The target is a DUF1707 domain-containing protein, or possibly one domain of it, from Synechococcaceae cyanobacterium SM2_3_1: MDIASVRAIVDRALADGKLTAAEHDEIEAAILADGVVTVEEMELLESIAEQVRQGQIELIGPDGRPV

The starting binder is a nanobody: QVQLVESGGGLVQAGDSLRLSCAASGRTDIIHGVAWFRQAPGKEREFVAAILWRSGITYYADSVRGRFTISKDNAKNTVNLRMNSLKSEDTAIYYCAAAVFLNLPSIPKPEGYDYWGQGTQVTVSS

A model of the two together, with the target as the first chain:
């Protein structure tokens, strides 16, 4: 999985304001796949983390309930 | 909503081994990652090791790599830190921390973690 795949997950989460446990796992898998984190990937990860902290993205647990 | 309790600290001699445990309770299904941090007197809290909850991938500070092993016991909802070849500079209060959202840049940073235990003292005498 590459930066484009991570960006697609982020864009969808921004559109509906939710990030699921499965999507969180997909982001993690993308980072593991190439073993190298680019500046662009780092910035994208930091952006989504900030939006989670600000409440713009709601984390959804494995049971479908908010975190 | 998550409670963490550390155990296993104590006084040991340089070269000894020690196992720390972090028991998680409450809404543990929301945990994405767990880490150990430590704080020596007069110093800032320092990253030691982390384990990602679902993938099982581990990260270590350079100062402990090869000596410490972090692992997770799914059956007991515990995270363990096996510390081998202890040195006097390993003396610190060891804290367990859990995050509900954790990405790579935040793994070694205390601000990446949402729940903290009260700590367990490890003292290594020479």
């Amino acid at each position: 999985m590459d930066i484009a795949s991570v960006r697609a997950i982020v864009d969808r989460a921004l559109a509906d304001g939710k990030l699921t446990a499965a999507e969180h796992d997909e982001i993690e898998a993308a980072i593991l796949a190439d073993g190298v984190v680019t500046v662009e990937e780092m910035e994208l990860l930091e952006s989504i983390a900030e939006q989670v902290r600000q409440g713009q993205i709601e984390l959804i647990g494995p049971d479908g309930r908010p975190v | 909503q998550v409670q963490l309790v550390e155990s296993g600290g104590g006084l040991v001699q340089a070269g000894d081994s020690l196992r720390l445990s972090c028991a998680a309770s409450g809404r543990t299904d929301i945990i994405h990652g767990v880490a150990w941090f430590r704080q020596a007197p007069g110093k800032e809290r320092e990253f030691v090791a982390a384990i990602l909850w679902r993938s099982g991938i581990t990260y270590y500070a350079d100062s402990v790599r090869g000596r410490f092993t972090i692992s997770k016991d799914n059956a007991k909802n515990t995270v363990n830190l096996r510390m081998n070849s202890l040195k006097s500079e390993d003396t610190a209060i060891y804290y367990c921390a859990a995050a509900v959202f954790l990405n790579l840049p935040s793994i070694p940073k205390p601000e990446g973690y949402d729940y903290w235990g009260q700590g367990t003292q490890v003292t290594v005498s020479s």

The site is largely helical. It combines the target's H24 and acidic D25 and E28 with hydrophobic residues such as I31, L32, L45 and A49, and includes loop residues V37 and, toward the chain's end, L59, D63 and V67. The nanobody meets it with all three binding loops, CDR1, CDR2 and CDR3. Residues are numbered sequentially, without an antibody scheme.

Every structure and binding effect here is computed, and none is measured. Each candidate is compared with the template, the best design so far, which at first is the starting nanobody.

Is predicted binding preserved, improved or reduced following L102→W in CDR3? Preserved. The leucine's backbone hydrogen-bonds to the target's H24. Tryptophan packs against H24, E28 and I31, but that bond goes, as does the contact between the binder's L52 and the target's E28. Gains and losses may cancel, and leucine stays.

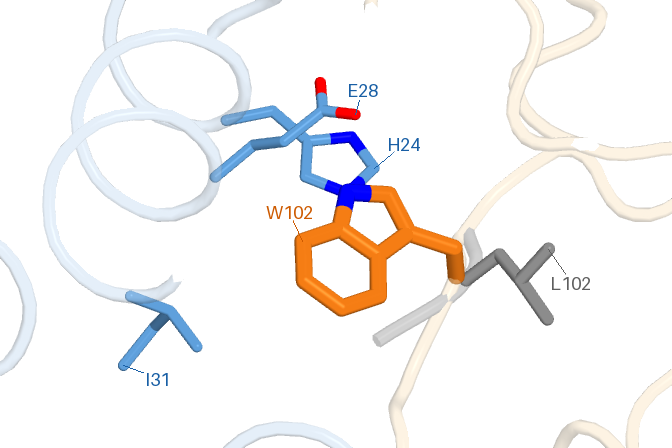
L102→W beside the target's H24, E28 and I31, with the old side chain gray, the new one orange and target residues blue. Throughout, dashed lines are the polar contacts of just the one model drawn; the description keeps to bonds found in a majority of the models.

Where does I57→M in CDR2 with V100→L in CDR3 belong: stronger binder, weaker binder or no change? Weaker binder, by prediction. In the template, I57 rests on the target's L32 and V100 on its V67. Both swaps keep hydrophobic character, so shape may matter, but the candidate has no reliable pose to examine and neither swap can be blamed alone. Both are dropped.

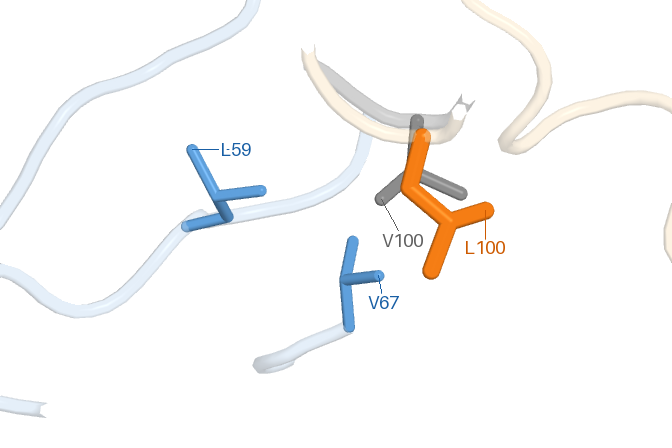
V100→L with the target's L59 and V67.

Is N103→D in CDR3 tolerated without loss of affinity? No, predicted affinity falls, and the docking becomes uncertain. Asparagine lies against the target's L45 and hydrogen-bonds to its backbone. Aspartate is similar in size, but cannot donate a hydrogen bond and brings negative charge near the target's E46. Either could explain the loss, and asparagine remains.

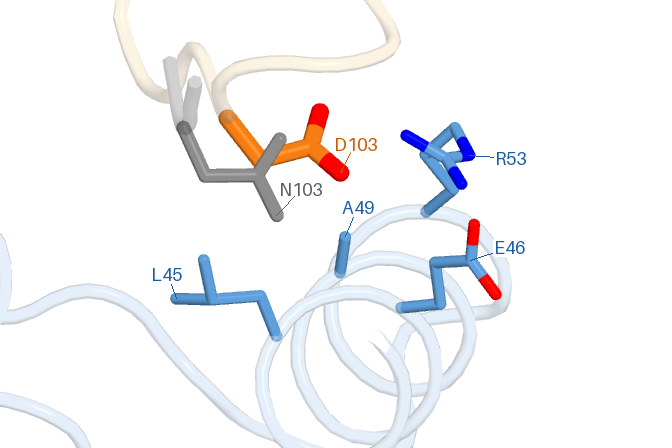
N103→D among the target's L45, E46, A49 and R53.

What would you expect V100→I to do to binding strength, if anything? Probably nothing, the prediction says. Isoleucine keeps valine's contact with the target's V67 and also reaches L59. Meanwhile the binder's H32 loses its hydrogen bond to the target's H24, perhaps offsetting the extra packing. The template is unchanged.

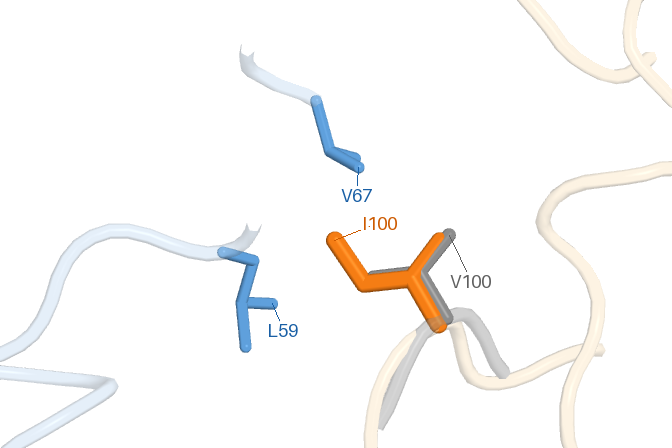
V100→I next to the target's L59 and V67.

If the L52→I variant in CDR2 were built, would it beat the template? Probably not; they are predicted to be even. Leucine packs on the target's E28, which isoleucine only grazes. The binder also loses hydrogen bonds from H32 to the target's H24 and from S55 to its E28, plus I57's contact with the target's L32. The contacts do not explain why this costs so little. Leucine is retained.

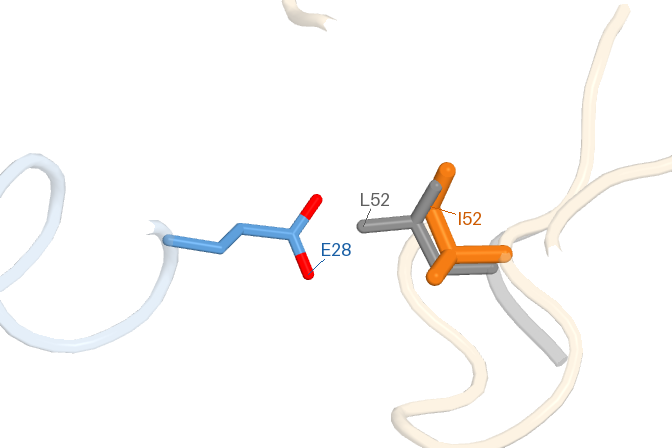
L52→I beside the target's E28.

Does R27→L in CDR1 with F101→T in CDR3 preserve, improve or reduce predicted binding? It reduces it, leaving no dependable pose. R27 forms a salt bridge with the target's D63 and a hydrogen bond to its P66 backbone, while F101 sits among the target's L19, H24, A49 and L59. Leucine cannot pair with an acid, and threonine offers much less hydrophobic surface. Either loss could matter, and neither swap is kept.

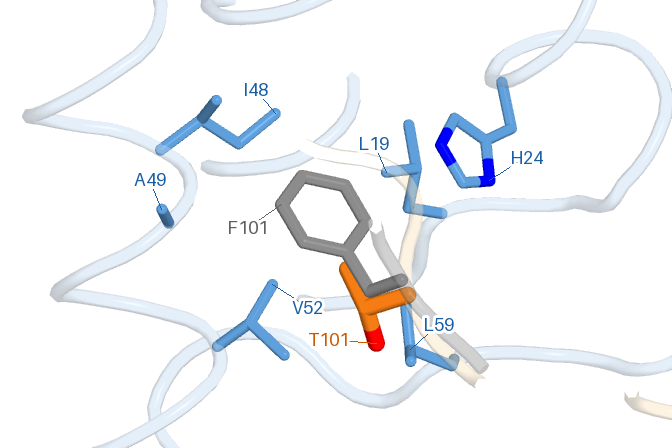
F101→T laid onto the template's pose, with the target's L19, H24, I48, A49, V52 and L59.

Which bin takes L102→F: stronger, weaker or no change? Stronger binder, as modelled. Phenylalanine keeps the backbone hydrogen bond to the target's H24 and adds packing on E28, I31, L32 and L45. This seems to outweigh the loss of the binder's L52 and S55 interactions with the target's E28, and of N103's bond to the target's L45 backbone. The ring apparently covers more of this hydrophobic patch than leucine, without disturbing the H24 bond as the bulkier tryptophan does. This candidate becomes the template.

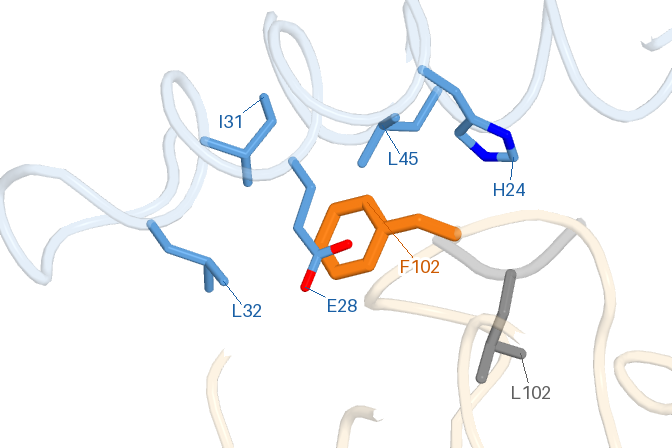
L102→F among the target's H24, E28, I31, L32 and L45.

Can the binder take F102→N without losing affinity? No, predicted affinity drops sharply, and no convincing pose emerges. A small polar amide is a poor substitute for a ring lying against the target's I31, L32 and L45, and probably leaves that patch badly covered. Phenylalanine stays.

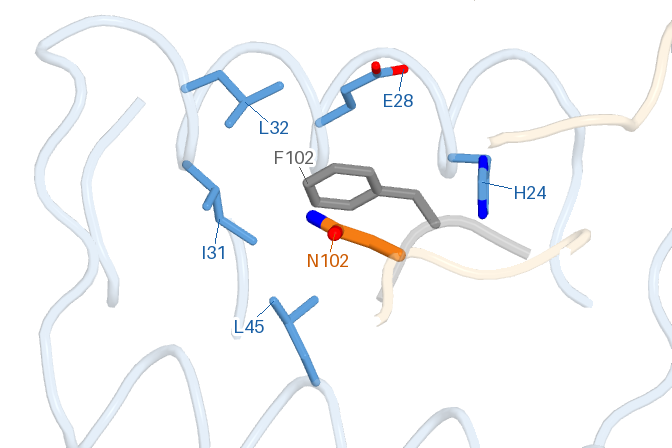
F102→N with the target's H24, E28, I31, L32 and L45.

What should V100→T together with N103→D do to binding strength? Probably weaken it, according to the computation. Threonine touches the target's V67 just as valine does. In this template N103 packs on the target's L45 and hydrogen-bonds to E46; aspartate trades these for contact with A49 and a salt bridge to R53. Its earlier result makes aspartate a suspect despite the new bridge, though this pair cannot separate the swaps. The pair is discarded.

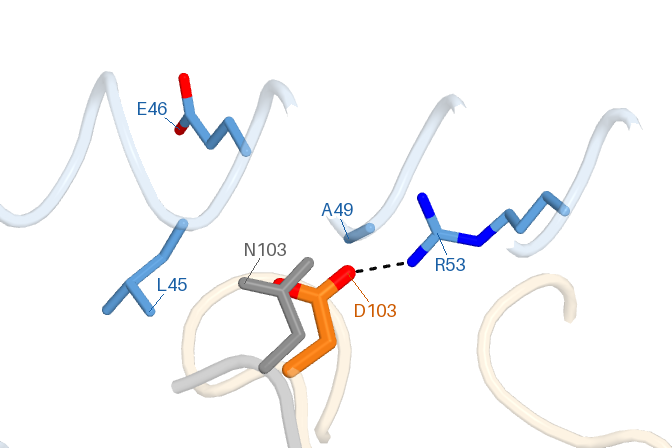
N103→D near the target's L45, E46, A49 and R53.

Would a variant with I30→G in CDR1 outdo the template? Probably not; it is predicted to fall short, with its placement on the target in doubt. Isoleucine packs on the target's V67. Glycine has no side chain to do so and may also loosen the loop, so isoleucine stays.

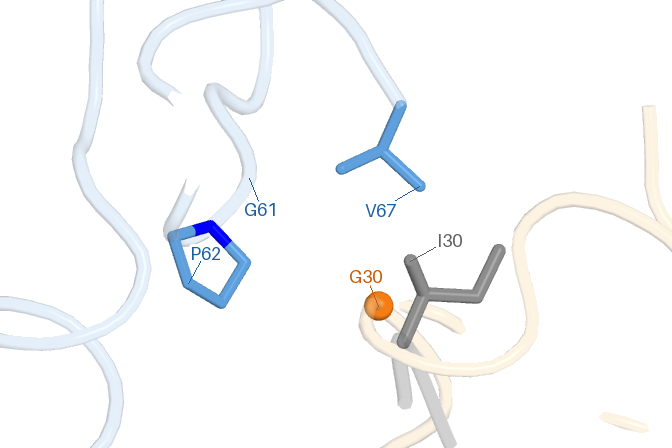
I30→G with the target's G61, P62 and V67.

Is predicted binding preserved, improved or reduced by S55→N in CDR2 with L104→G in CDR3? Greatly reduced, and the complex cannot be modelled with confidence. S55 only brushes the target's E28 and L32, whereas L104 packs on its V37. Removing that hydrophobic side chain is a plausible cause, but the asparagine could contribute. Neither swap goes forward.

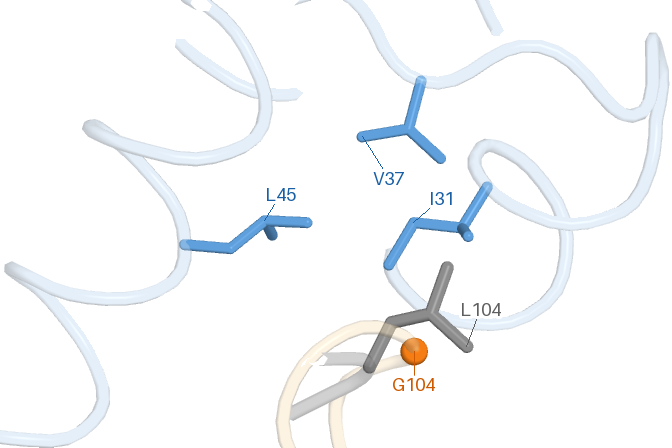
L104→G with the target's I31, V37 and L45.

How would you sort S55→A: stronger, weaker or no change? No change is predicted. Like serine, alanine just skims the target's E28 and L32, which suggests that the hydroxyl contributes little in this template. Serine is left in place.

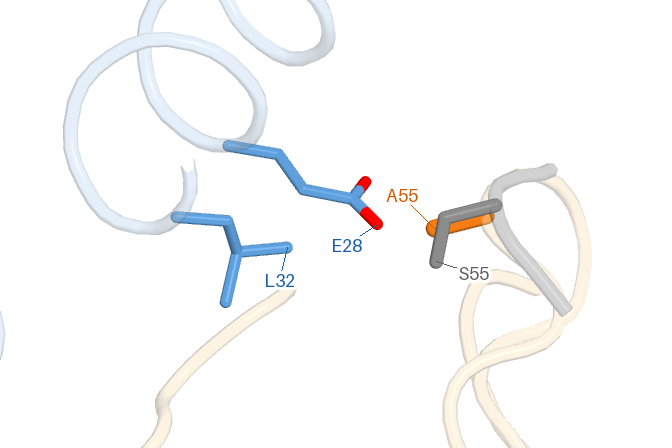
S55→A beside the target's E28 and L32.

Is H32→R in CDR1 tolerated without loss of affinity? Yes, and predicted affinity even improves. Histidine packs on the target's H24 and hydrogen-bonds to it. Arginine keeps the packing, hydrogen-bonds instead to the target's A21 backbone, and forms salt bridges with D25 and E28. A long, positively charged side chain appears well matched to these acids, which lie a helical turn apart. R32 joins F102 in the template.

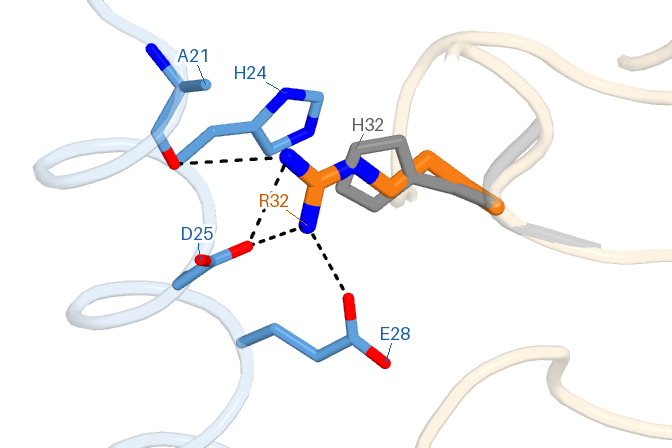
H32→R with the target's A21, H24, D25 and E28.

What effect on binding, if any, would you expect from I30→S? The prediction is that it weakens. Serine still touches the target's V67, but the binder's R27 loses both its packing on the target's R65 and its hydrogen bond to that residue's backbone. Taken with the glycine result, this suggests that isoleucine's bulk helps seat CDR1 against the target's terminal loop. It is retained.

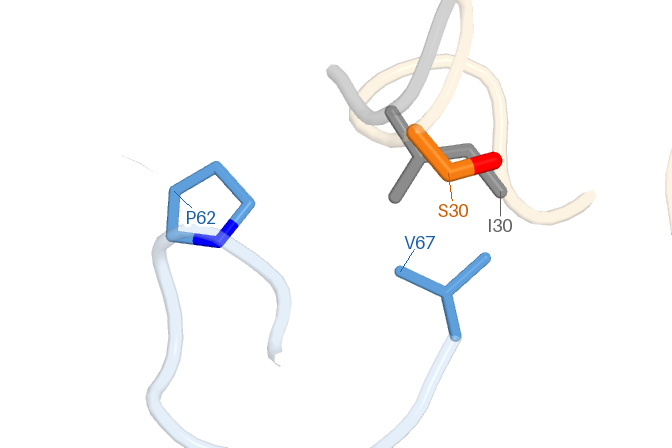
I30→S near the target's P62 and V67.

Would A99→G with F102→L, both in CDR3, beat the template? Probably not; the pair is expected to bind less well. Position 99 makes no lasting target contact with either residue. Leucine at 102 barely reaches the target's I31, giving up phenylalanine's broad packing and the backbone bond to H24. That fits the earlier comparison of these side chains, although glycine might also unsettle the loop. The template stands.

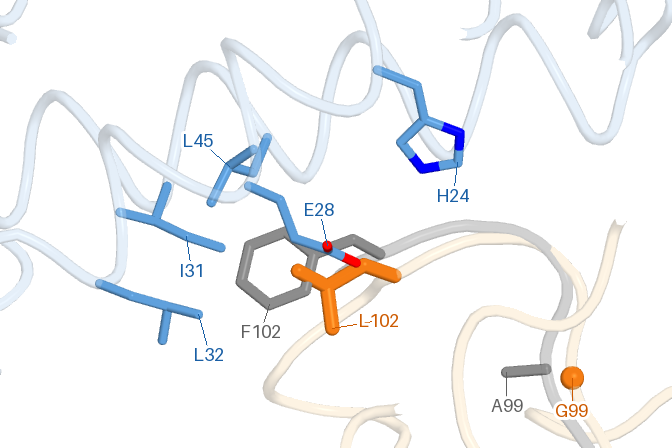
F102→L and A99→G with the target's H24, E28, I31, L32 and L45.

Does V100→T with F101→I preserve, improve or reduce predicted binding? It improves it greatly. Threonine keeps valine's contact with the target's V67. Isoleucine packs on the target's H24, A49, V52 and L59, as phenylalanine does in the template, but no longer on I48. The contacts do not account for so large a gain. A compact branched side chain may fit more comfortably, but neither swap is tested alone, so the credit belongs to the pair. Both enter the template.

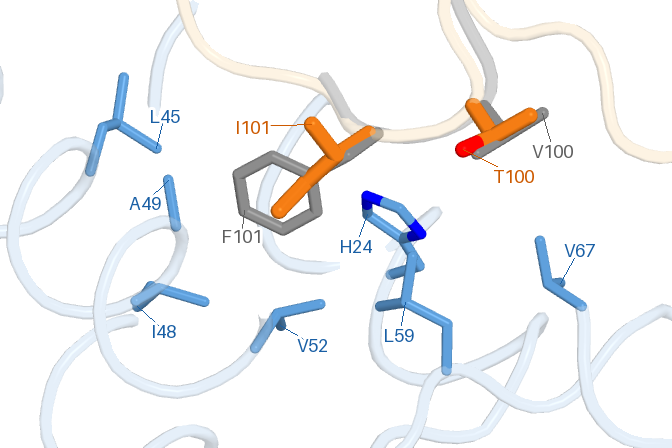
F101→I and V100→T with the target's H24, L45, I48, A49, V52, L59 and V67.

Is N103→W a case of stronger binding, weaker binding or no change? Much weaker, by prediction. Asparagine rests on the target's L45 and A49, while tryptophan spreads across H24, I27, I31, L45 and I48. Its neighbours in the binder lose ground: F102 leaves the target's L32 and L45, and L104 also leaves L45. The large ring seems to displace packing that is worth more than its own, so asparagine stays.

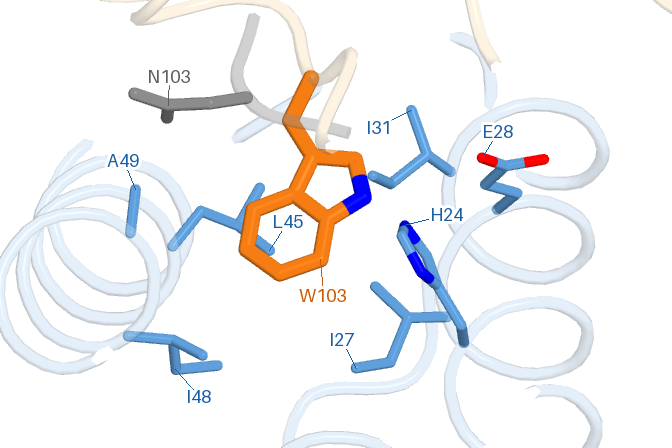
N103→W among the target's H24, I27, E28, I31, L45, I48 and A49.

The best design overall carries H32→R, V100→T, F101→I and L102→F. It has a confidently modelled interface and is predicted to bind far better than the starting nanobody.

Its sequence is: QVQLVESGGGLVQAGDSLRLSCAASGRTDIIRGVAWFRQAPGKEREFVAAILWRSGITYYADSVRGRFTISKDNAKNTVNLRMNSLKSEDTAIYYCAAATIFNLPSIPKPEGYDYWGQGTQVTVSS

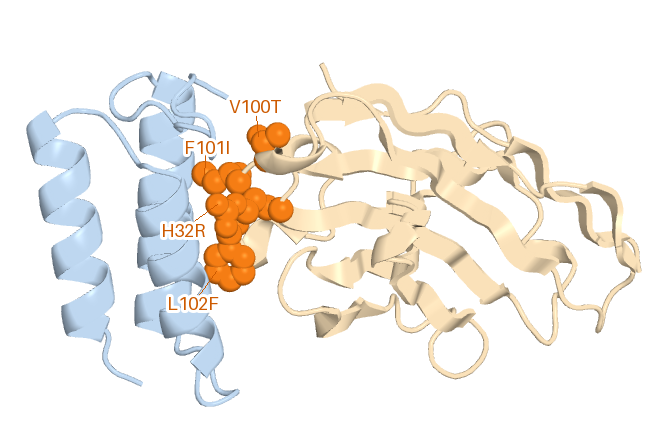
The final complex, with the target pale blue, the binder pale orange and the side chains that differ from the start as orange spheres.

For this target, the predictions favor a mostly hydrophobic CDR3 flanked by positive charges. Phenylalanine at binder position 102 covers the target's I31, L32 and L45. Isoleucine at 101, favored together with threonine at 100, sits against the target's A49, V52 and L59. A modest, neutral asparagine suits 103, while L104 and P105 continue the packing over the target's V37, M42 and L45.

In CDR1, the predictions favor arginine at 32, facing the target's D25 and E28, and isoleucine at 30, against its V67. The binder's R27 and R54 pair with the target's D63 and D25 respectively, though their individual contributions are untested. Conservative swaps in CDR2, L52→I and S55→A, make little predicted difference.

The predictions argue against glycine or serine at 30, asparagine at 102, and aspartate or tryptophan at 103. Stripping the side chain from 104 also looks risky, though it is tried only in a pair. Extra contacts alone are a poor guide, since a new side chain can cost its neighbours more than it adds.